Tuning a minibinder against a SleB domain protein

The starting design is a 91-residue minibinder that rests its second and third helices against a largely helical patch of its target, a cell wall hydrolase SleB domain-containing protein from Alphaproteobacteria. All structures and binding effects here come from computation, with none measured.

Target sequence: MIQFAAQSETTGEVAPLLRPVTCRELIVYARAVDYFGRGQSAETLQALAWVLLNRRRSVGDESAYARPMPGYLGEYDQVDAHLARGLGAMAQALSPGATDPTCGSTRFHHHHECPGWAAHMQLQAIAGSYLFYSQKF

Starting binder: DDDDDDDRRRRIRKVVKELKKFLKKNFGIEPDDEVTDKLKLIVEAAVEFGIDRDAVLVLVSQLFEDVIELTEDELEALADLLRMLVRVFRQ

Modelled complex:
């Protein structure tokens, strides 16, 4: 019996998006989304949540602490009232039915910045004050 | 706008109170301050974003993972009640 895995050529992307995120990771990511998303719309926070999760996937297990962006986050192990917007955006992005508005972007920058790495990546989305990029092929 | 904020906070407290009663009545869990603060945050997130059932399940399961032990069925029941209460809130 020969079984074709044509539909099982599945991209591993789907399963990892449903993979559990620990309470600590959720709080850290929600903090990052809240930080970058200050004054931004819910749609922009959604994009931020997705780019951070996409980056988490691309780093793999070598990032044992699932650190989002260096330099923007401290460790934070307590919940406070300032996390609600970031948590909402993260929860929506982690939902099985969610769609990625950044089309797989793994990097982003504020539109006032001009980082050198952007020239080597593909612009995929603009949300609020931010531009979102994925690898070129 | 001050009146809207006070009304919003009052409604959130009511939702949290109902969720705490549910935990005590149906699961035998007396919510401490940490559980209460997390419930409040989950309700605030749901109200702010209008998040769906799966998103509520993510929040409940992940924020409570180290605080209280709930079965899958208990998590689903809590999430369903939370969504019902928030939906009434948002109308």
């Amino acid at each position: 019996m020969i079984q074709f895995a044509a539909q099982s050529e599945t991209t591993g992307e789907v399963a990892p998006l449903l993979r559990p995120v620990t309470c600590r990771e959720l709080i850290v990511y929600a903090r990052a989304v809240d930080y970058f998303g200050r004054g931004q719309s819910a749609e922009t926070l959604q994009a931020l949540a997705w780019v951070l999760l996409n980056r988490r996937r691309s780093v793999g297990d070598e990032s044992a602490y699932a650190r989002p962006m260096p330099g923007y986050l401290g460790e934070y192990d307590q919940v406070d009232a300032h996390l609600a917007r970031g948590l909402g955006a993260m929860a929506q992005a982690l939902s099985p039915g969610a769609t990625d508005p950044t089309c797989g972007s793994t990097r982003f920058h504020h539109h006032h910045e001009c980082p050198g790495w952007a020239a080597h990546m593909q612009l995929q989305a603009i949300a609020g004050s931010y531009l979102f990029y994925s690898q070129k092929f | 706008d001050d009146d809207d904020d006070d009304d919003r906070r009052r409604r959130i407290r009511k939702v949290v109170k109902e969720l705490k009663k549910f935990l005590k009545k149906n699961f035998g869990i007396e919510p401490d301050d940490e559980v209460t603060d997390k419930l409040k945050l989950i309700v605030e997130a749901a109200v702010e974003f209008g998040i769906d059932r799966d998103a509520v399940l993510v929040l409940v399961s992940q924020l409570f993972e180290d605080v209280i032990e709930l079965t899958e069925d208990e998590l689903e029941a809590l999430a369903d009640l939370l969504r019902m209460l928030v939906r009434v809130f948002r109308q």

On the binder's helix 2, L41 lies against target V79, L83, A84 and L87, A45 meets A84, and E48 forms a salt bridge with R85. Binder F49 nestles among target A42, L45, R85, G88 and A89, and I51, in the following loop, touches Q92.

On helix 3, binder D54 meets target P96, while A55, V58 and L59 gather around target A91. Further along, binder Q62 and L63 rest on target L26. Each variant is built on the working design, the best so far, and compared with it. Changes always refer to the binder.

1. Q: What does D54M+A55S do at the start of helix 3?

A: Predicted binding is reduced. The variant cannot be placed on the target with confidence, so its contacts are unknown. Binder D54 had rested on target P96, and A55 had fitted against A91 and Q92 while its backbone hydrogen-bonded to S95. Serine adds polarity to a snug spot and methionine removes a charge, and either could be responsible. The starting design stays.

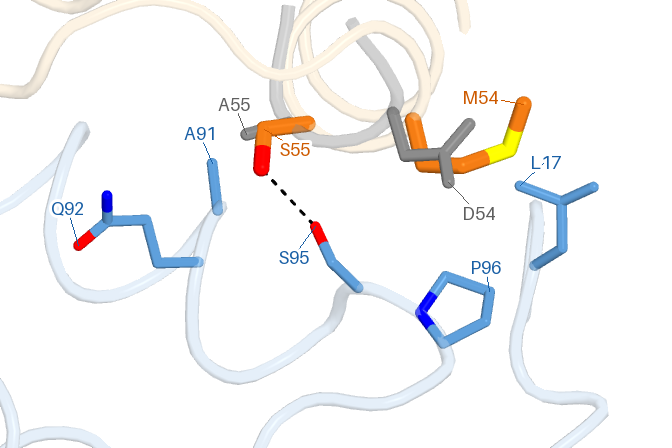
A55S and D54M near target A91, Q92, S95 and P96, with old side chains gray, new ones orange and target residues blue. Throughout, dashed lines are the polar contacts of just the one model drawn; the description keeps to bonds found in a majority of the models.

2. Q: How does Q62T, further along helix 3, fare?

A: Predicted binding is much stronger. The glutamine had hydrogen-bonded to the backbone of target V21 and leaned on L26. Threonine gives up that bond and keeps the L26 contact. A compact side chain may let the helix settle more comfortably, though the contacts alone don't explain so large a gain. Q62T enters the working design.

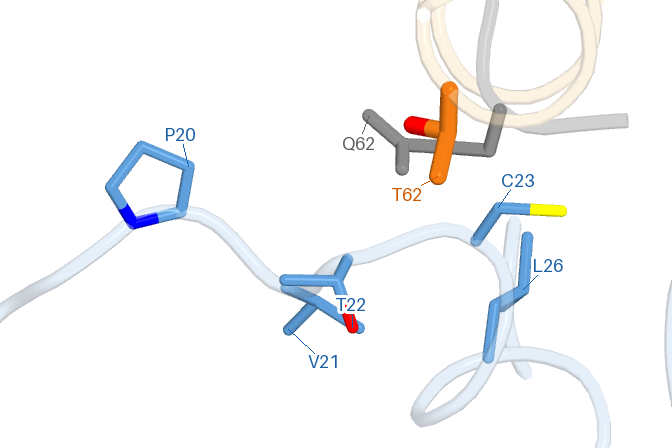
Q62T beside target V21, T22, C23 and L26.

3. Q: What about two aromatics, K38Y+T62W?

A: The pair is predicted to be severely damaging. No reliable binding arrangement emerges. Binder K38, on helix 2, had only grazed target C23 and Y76, while T62 sat against L26. Tryptophan may be too bulky where threonine fits, but the tyrosine could also contribute. Neither is kept.

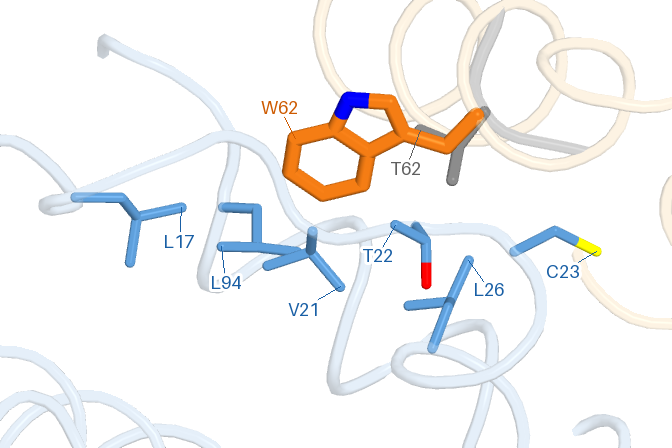
T62W with target V21, C23, L26 and L94.

4. Q: What follows from L41F+E65K, one change on each contacting helix?

A: Predicted affinity is lower. At binder position 41, phenylalanine keeps target V79 and L87 but trades L83 for D80 and A81. Binder E65 had lain against target T22 and C23 and hydrogen-bonded to the C23 backbone, whereas lysine makes no lasting contact. Lysine cannot accept a hydrogen bond as glutamate can, a plausible cost, though the ring may matter too. Both are dropped.

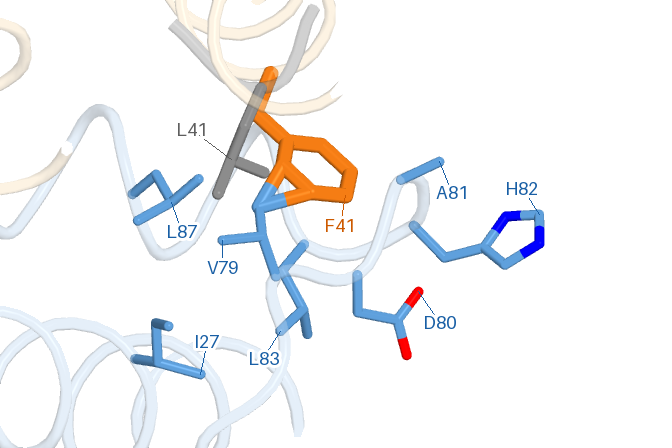
L41F among target V79, D80, A81, L83 and L87.

5. Q: How does helix 3 respond to A55L+L63V?

A: This variant comes out far behind in the prediction. Its position on the target is uncertain. Leucine may crowd the space that binder A55 occupies beside target A91, Q92 and S95, while valine may fall short of target L26, which binder L63 reaches. The working design is unchanged.

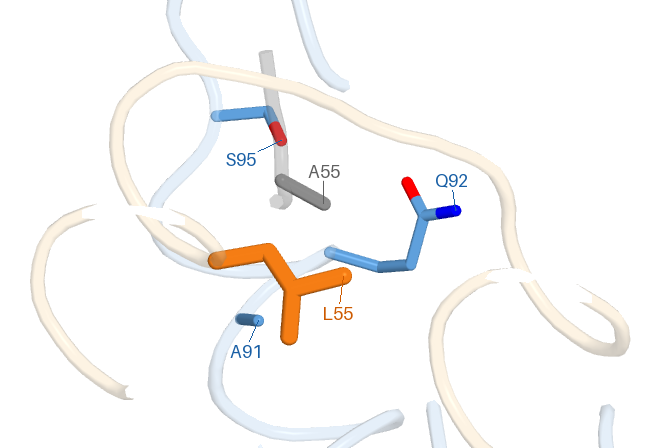
A55L facing target A91, Q92 and S95.

6. Q: And if both leucines shrink, in L59V+L63G?

A: Predicted binding is much weaker. Again there is no trustworthy placement. Binder L59 had covered target L87 and A91, and L63 had covered L26. The changes remove hydrophobic surface, and glycine also tends to loosen a helix, so both packing and shape may suffer. The leucines stay.

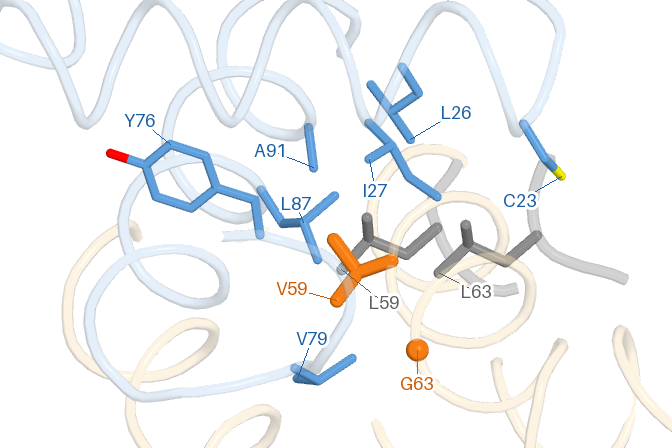
L59V and L63G opposite target L26, L87 and A91.

7. Q: What happens with E44R+E48D on helix 2?

A: Predicted binding is improved. Binder E44 had only brushed target V79 and A84, whereas arginine settles against A81 and A84. At binder position 48, the shorter aspartate trades glutamate's packing on target R85 for light contact with A81, A84 and R85. Arginine's long stem and a positive charge near target D80 may help, although this variant doesn't separate the changes. Both are carried forward.

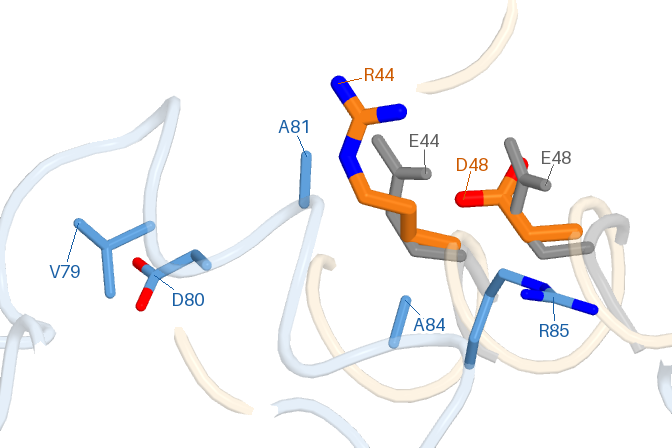
E44R and E48D near target D80, A81, A84 and R85.

8. Q: Does D33P, early in helix 2, make a difference?

A: Predicted binding is essentially unchanged. Neither residue holds a contact with the target, although binder K38 now rests on target Y76. Proline is often accommodated in a helix's first turn, which may explain the tolerance. It is not adopted.

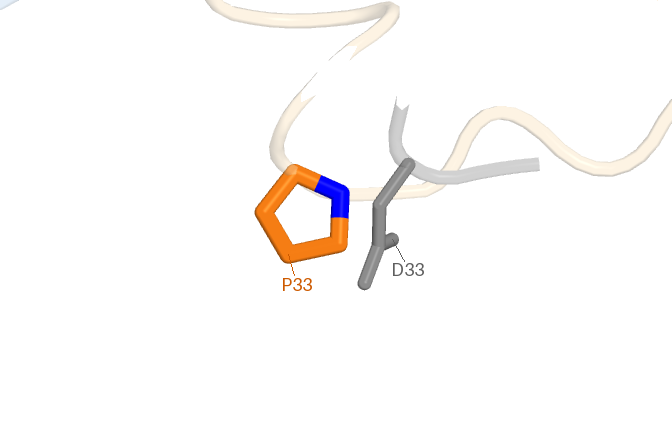
D33P, with no target residue close enough to draw.

9. Q: Where does D37L+L41M leave helix 2?

A: It comes out ahead in the prediction. Binder D37 had no stable contact, and leucine just reaches target V79. Binder L41 had been touching target L83 and L87, while methionine spans I27, V79 and L87. Its flexible chain may follow this hydrophobic surface better, though the credit belongs to the pair. Both join the working design.

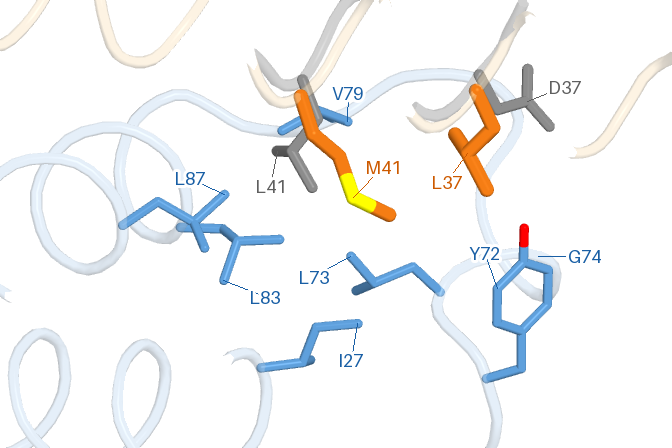
L41M and D37L with target I27, V79, L83 and L87.

10. Q: What is the effect of L37E+F49I?

A: Predicted binding is weaker. Glutamate at binder position 37 loses the faint touch on target V79. Isoleucine at 49 keeps target G88 and adds Q92, but leaves A42, L45, R85 and A89. Binder D48 also loses target A84, and binder I51 loses G88. The cost could come from this wider loosening or from the new charge at 37. Neither change stays.

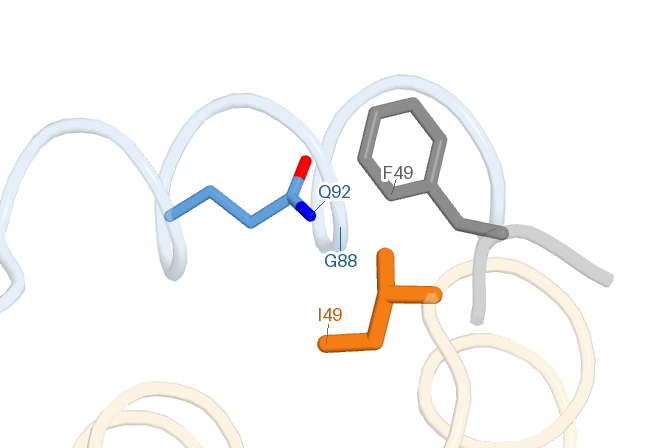
F49I near target G88 and Q92, with the old binder laid onto the new pose.

11. Q: How about S61N+L75V, on helices 3 and 4?

A: The pair is predicted to be advantageous. Neither position has a persistent target contact before or after, so the contacts offer no explanation. An effect on the binder's own shape is possible. The working design takes both.

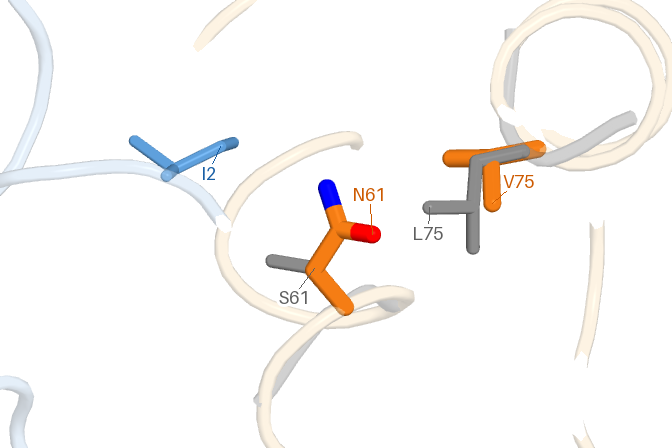
S61N and L75V, shown with target I2.

12. Q: What comes of R44Q+D52E?

A: Predicted binding is reduced. Binder R44 by now lies against target V79 and D80, and glutamine retains only V79. In the loop, binder D52 hydrogen-bonds to target Q92 through both backbone and side chain, while the longer glutamate makes no stable contact. Binder F49 picks up Q92, but this apparently doesn't compensate. Both changes are set aside.

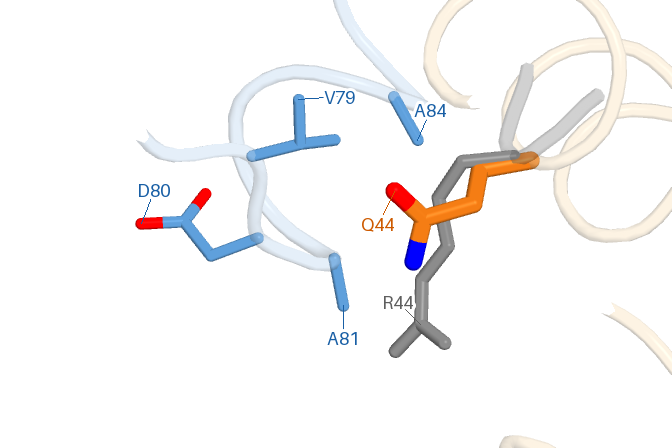
R44Q beside target V79, D80, A81 and A84.

13. Q: How does the binder take D52R+L63E?

A: Predicted affinity is far lower. The complex cannot be modelled with confidence. Arginine replaces the aspartate that bonded to target Q92, and glutamate puts a charge where leucine met target L26. Burying a charge against a hydrophobic surface is usually costly, though either change could be at fault. Neither is retained.

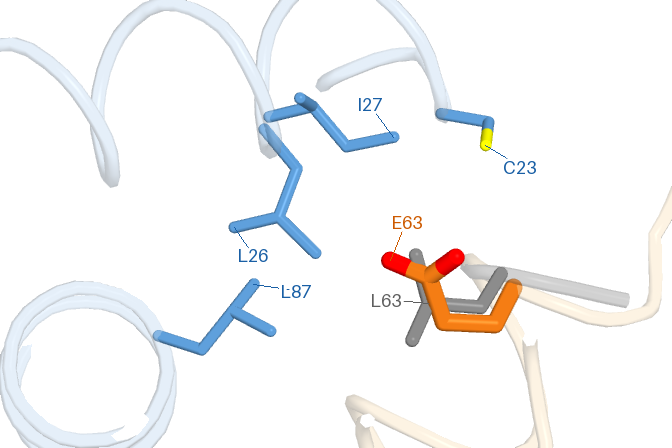
L63E near target C23, L26, I27 and L87, with the variant laid onto the earlier design's pose.

14. Q: What does F49N do on its own?

A: It is predicted to be tolerated, with little change either way. Of the ring's target neighbours, asparagine keeps only G88, but it adds a hydrogen bond to the A84 backbone. Binder I51 gains contact with target Q92, while binder D52 loses its side-chain bond there. The new polar contact may offset the lost packing, so an aromatic ring seems optional here. F49 stays.

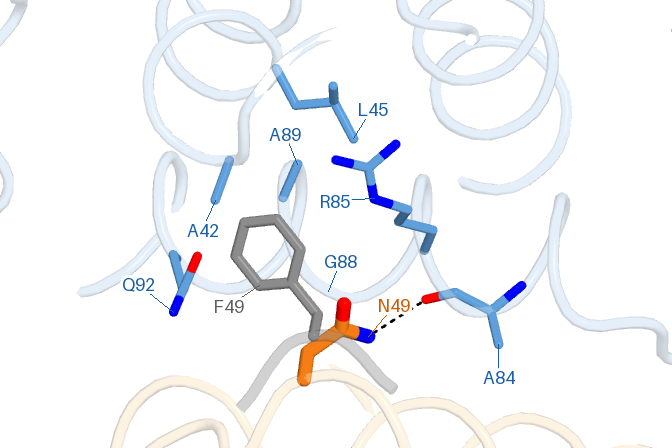
F49N among target A42, L45, A84, R85 and G88.

15. Q: What about R44V alone?

A: Predicted binding is weaker. Valine touches target A84 but gives up V79 and D80. This single change shows arginine is preferred, perhaps for its reach and its charge near the acidic D80, which would fit the glutamate and glutamine variants too. R44 remains.

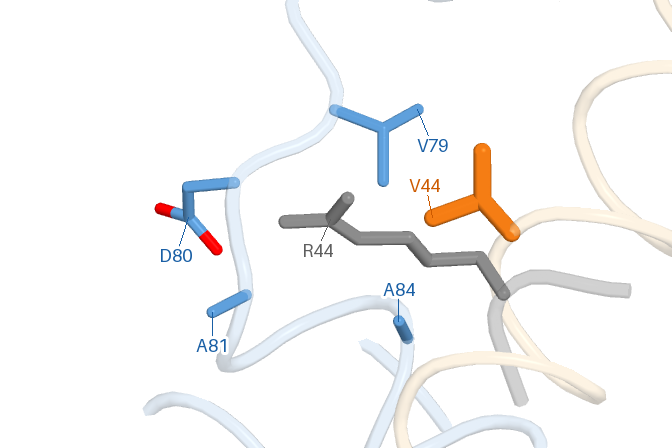
R44V opposite target V79, D80 and A84.

16. Q: What happens when D48E restores the original residue?

A: Predicted affinity is about the same. Both acids rest on target A81 and A84, so their length seems to matter little. This suggests that arginine supplied most of the gain from E44R+E48D. The working design keeps D48.

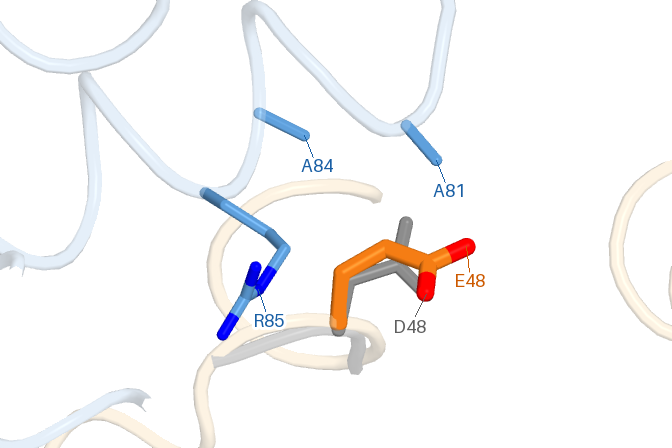
D48E next to target A81, A84 and R85.

17. Q: How does D33P behave in the present working design?

A: Predicted binding again holds level. Binder position 33 stays clear of the target with either side chain, consistent with a minor role. D33 is left in place.

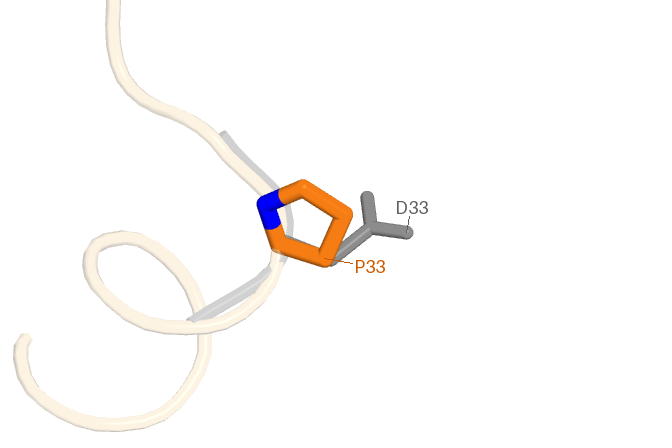
D33P in the updated binder, with no target residue near enough to show.

18. Q: What does D52Y do in the loop?

A: It comes out behind in the prediction. Tyrosine leans on target Q92 but makes neither the backbone nor the side-chain hydrogen bond of aspartate. A short polar residue probably suits this turn, in line with the variants carrying glutamate and arginine here. D52 is kept.

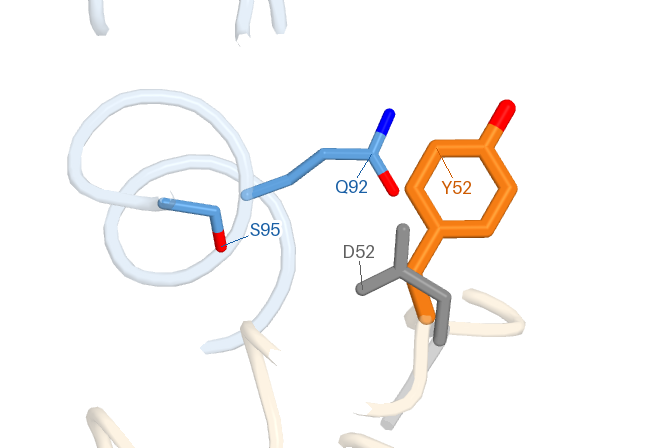
D52Y beside target Q92 and S95.

19. Q: What results from V58Y+L59W on helix 3?

A: Predicted binding is sharply reduced. No dependable pose is found. Binder V58 had fitted against target A91 and L94, and L59 against A91. Two large rings probably overfill this closely packed face, though their separate effects are unknown. Both are discarded.

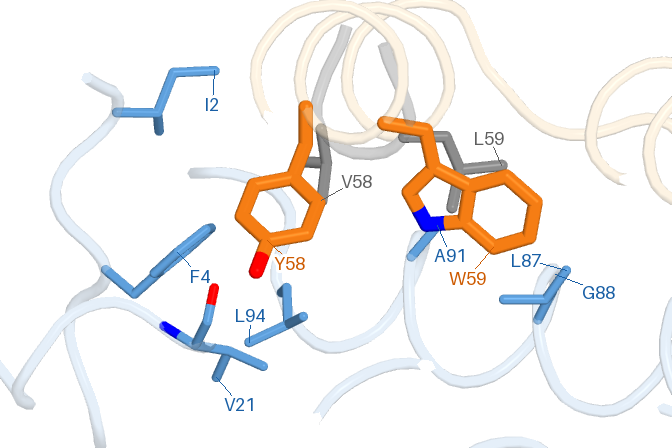
L59W and V58Y near target L87, A91 and L94, with the variant laid onto the earlier design's pose.

The best design overall is the one from variant 11, carrying D37L+L41M+E44R+E48D+S61N+Q62T+L75V. Its predicted binding is far stronger than that of the starting design, and its interface is modelled with confidence.

Final binder: DDDDDDDRRRRIRKVVKELKKFLKKNFGIEPDDEVTLKLKMIVRAAVDFGIDRDAVLVLVNTLFEDVIELTEDEVEALADLLRMLVRVFRQ

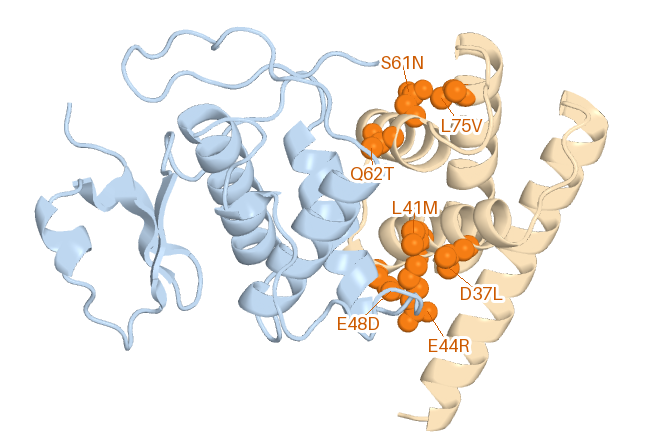
The final complex, with the target pale blue, the binder pale orange and side chains that differ from the start as orange spheres.

What does this target want from a binder? The predictions favor a close-fitting helix 3, with small A55 and aliphatic V58 and L59 around target A91, and compact T62 with hydrophobic L63 on target L26. They disfavor variants that add bulk to this face, hollow it out or put a charge at 63, although those changes all came in pairs.

On helix 2, the predictions favor flexible, hydrophobic M41 over target V79 and L87, introduced together with L37, and long, positive R44 by target V79 and D80. Binder position 48 accepts either acid. Position 49 takes phenylalanine or asparagine, while the variant with isoleucine falls behind.

Among the polar contacts, the predictions favor keeping binder D52 for target Q92 and, on less direct evidence, binder E65 for the target C23 backbone. Larger residues at 52 and shorter, uncharged ones at 44 are best avoided. The binder's N61 and V75 are also favored as a pair, for reasons the contacts do not reveal.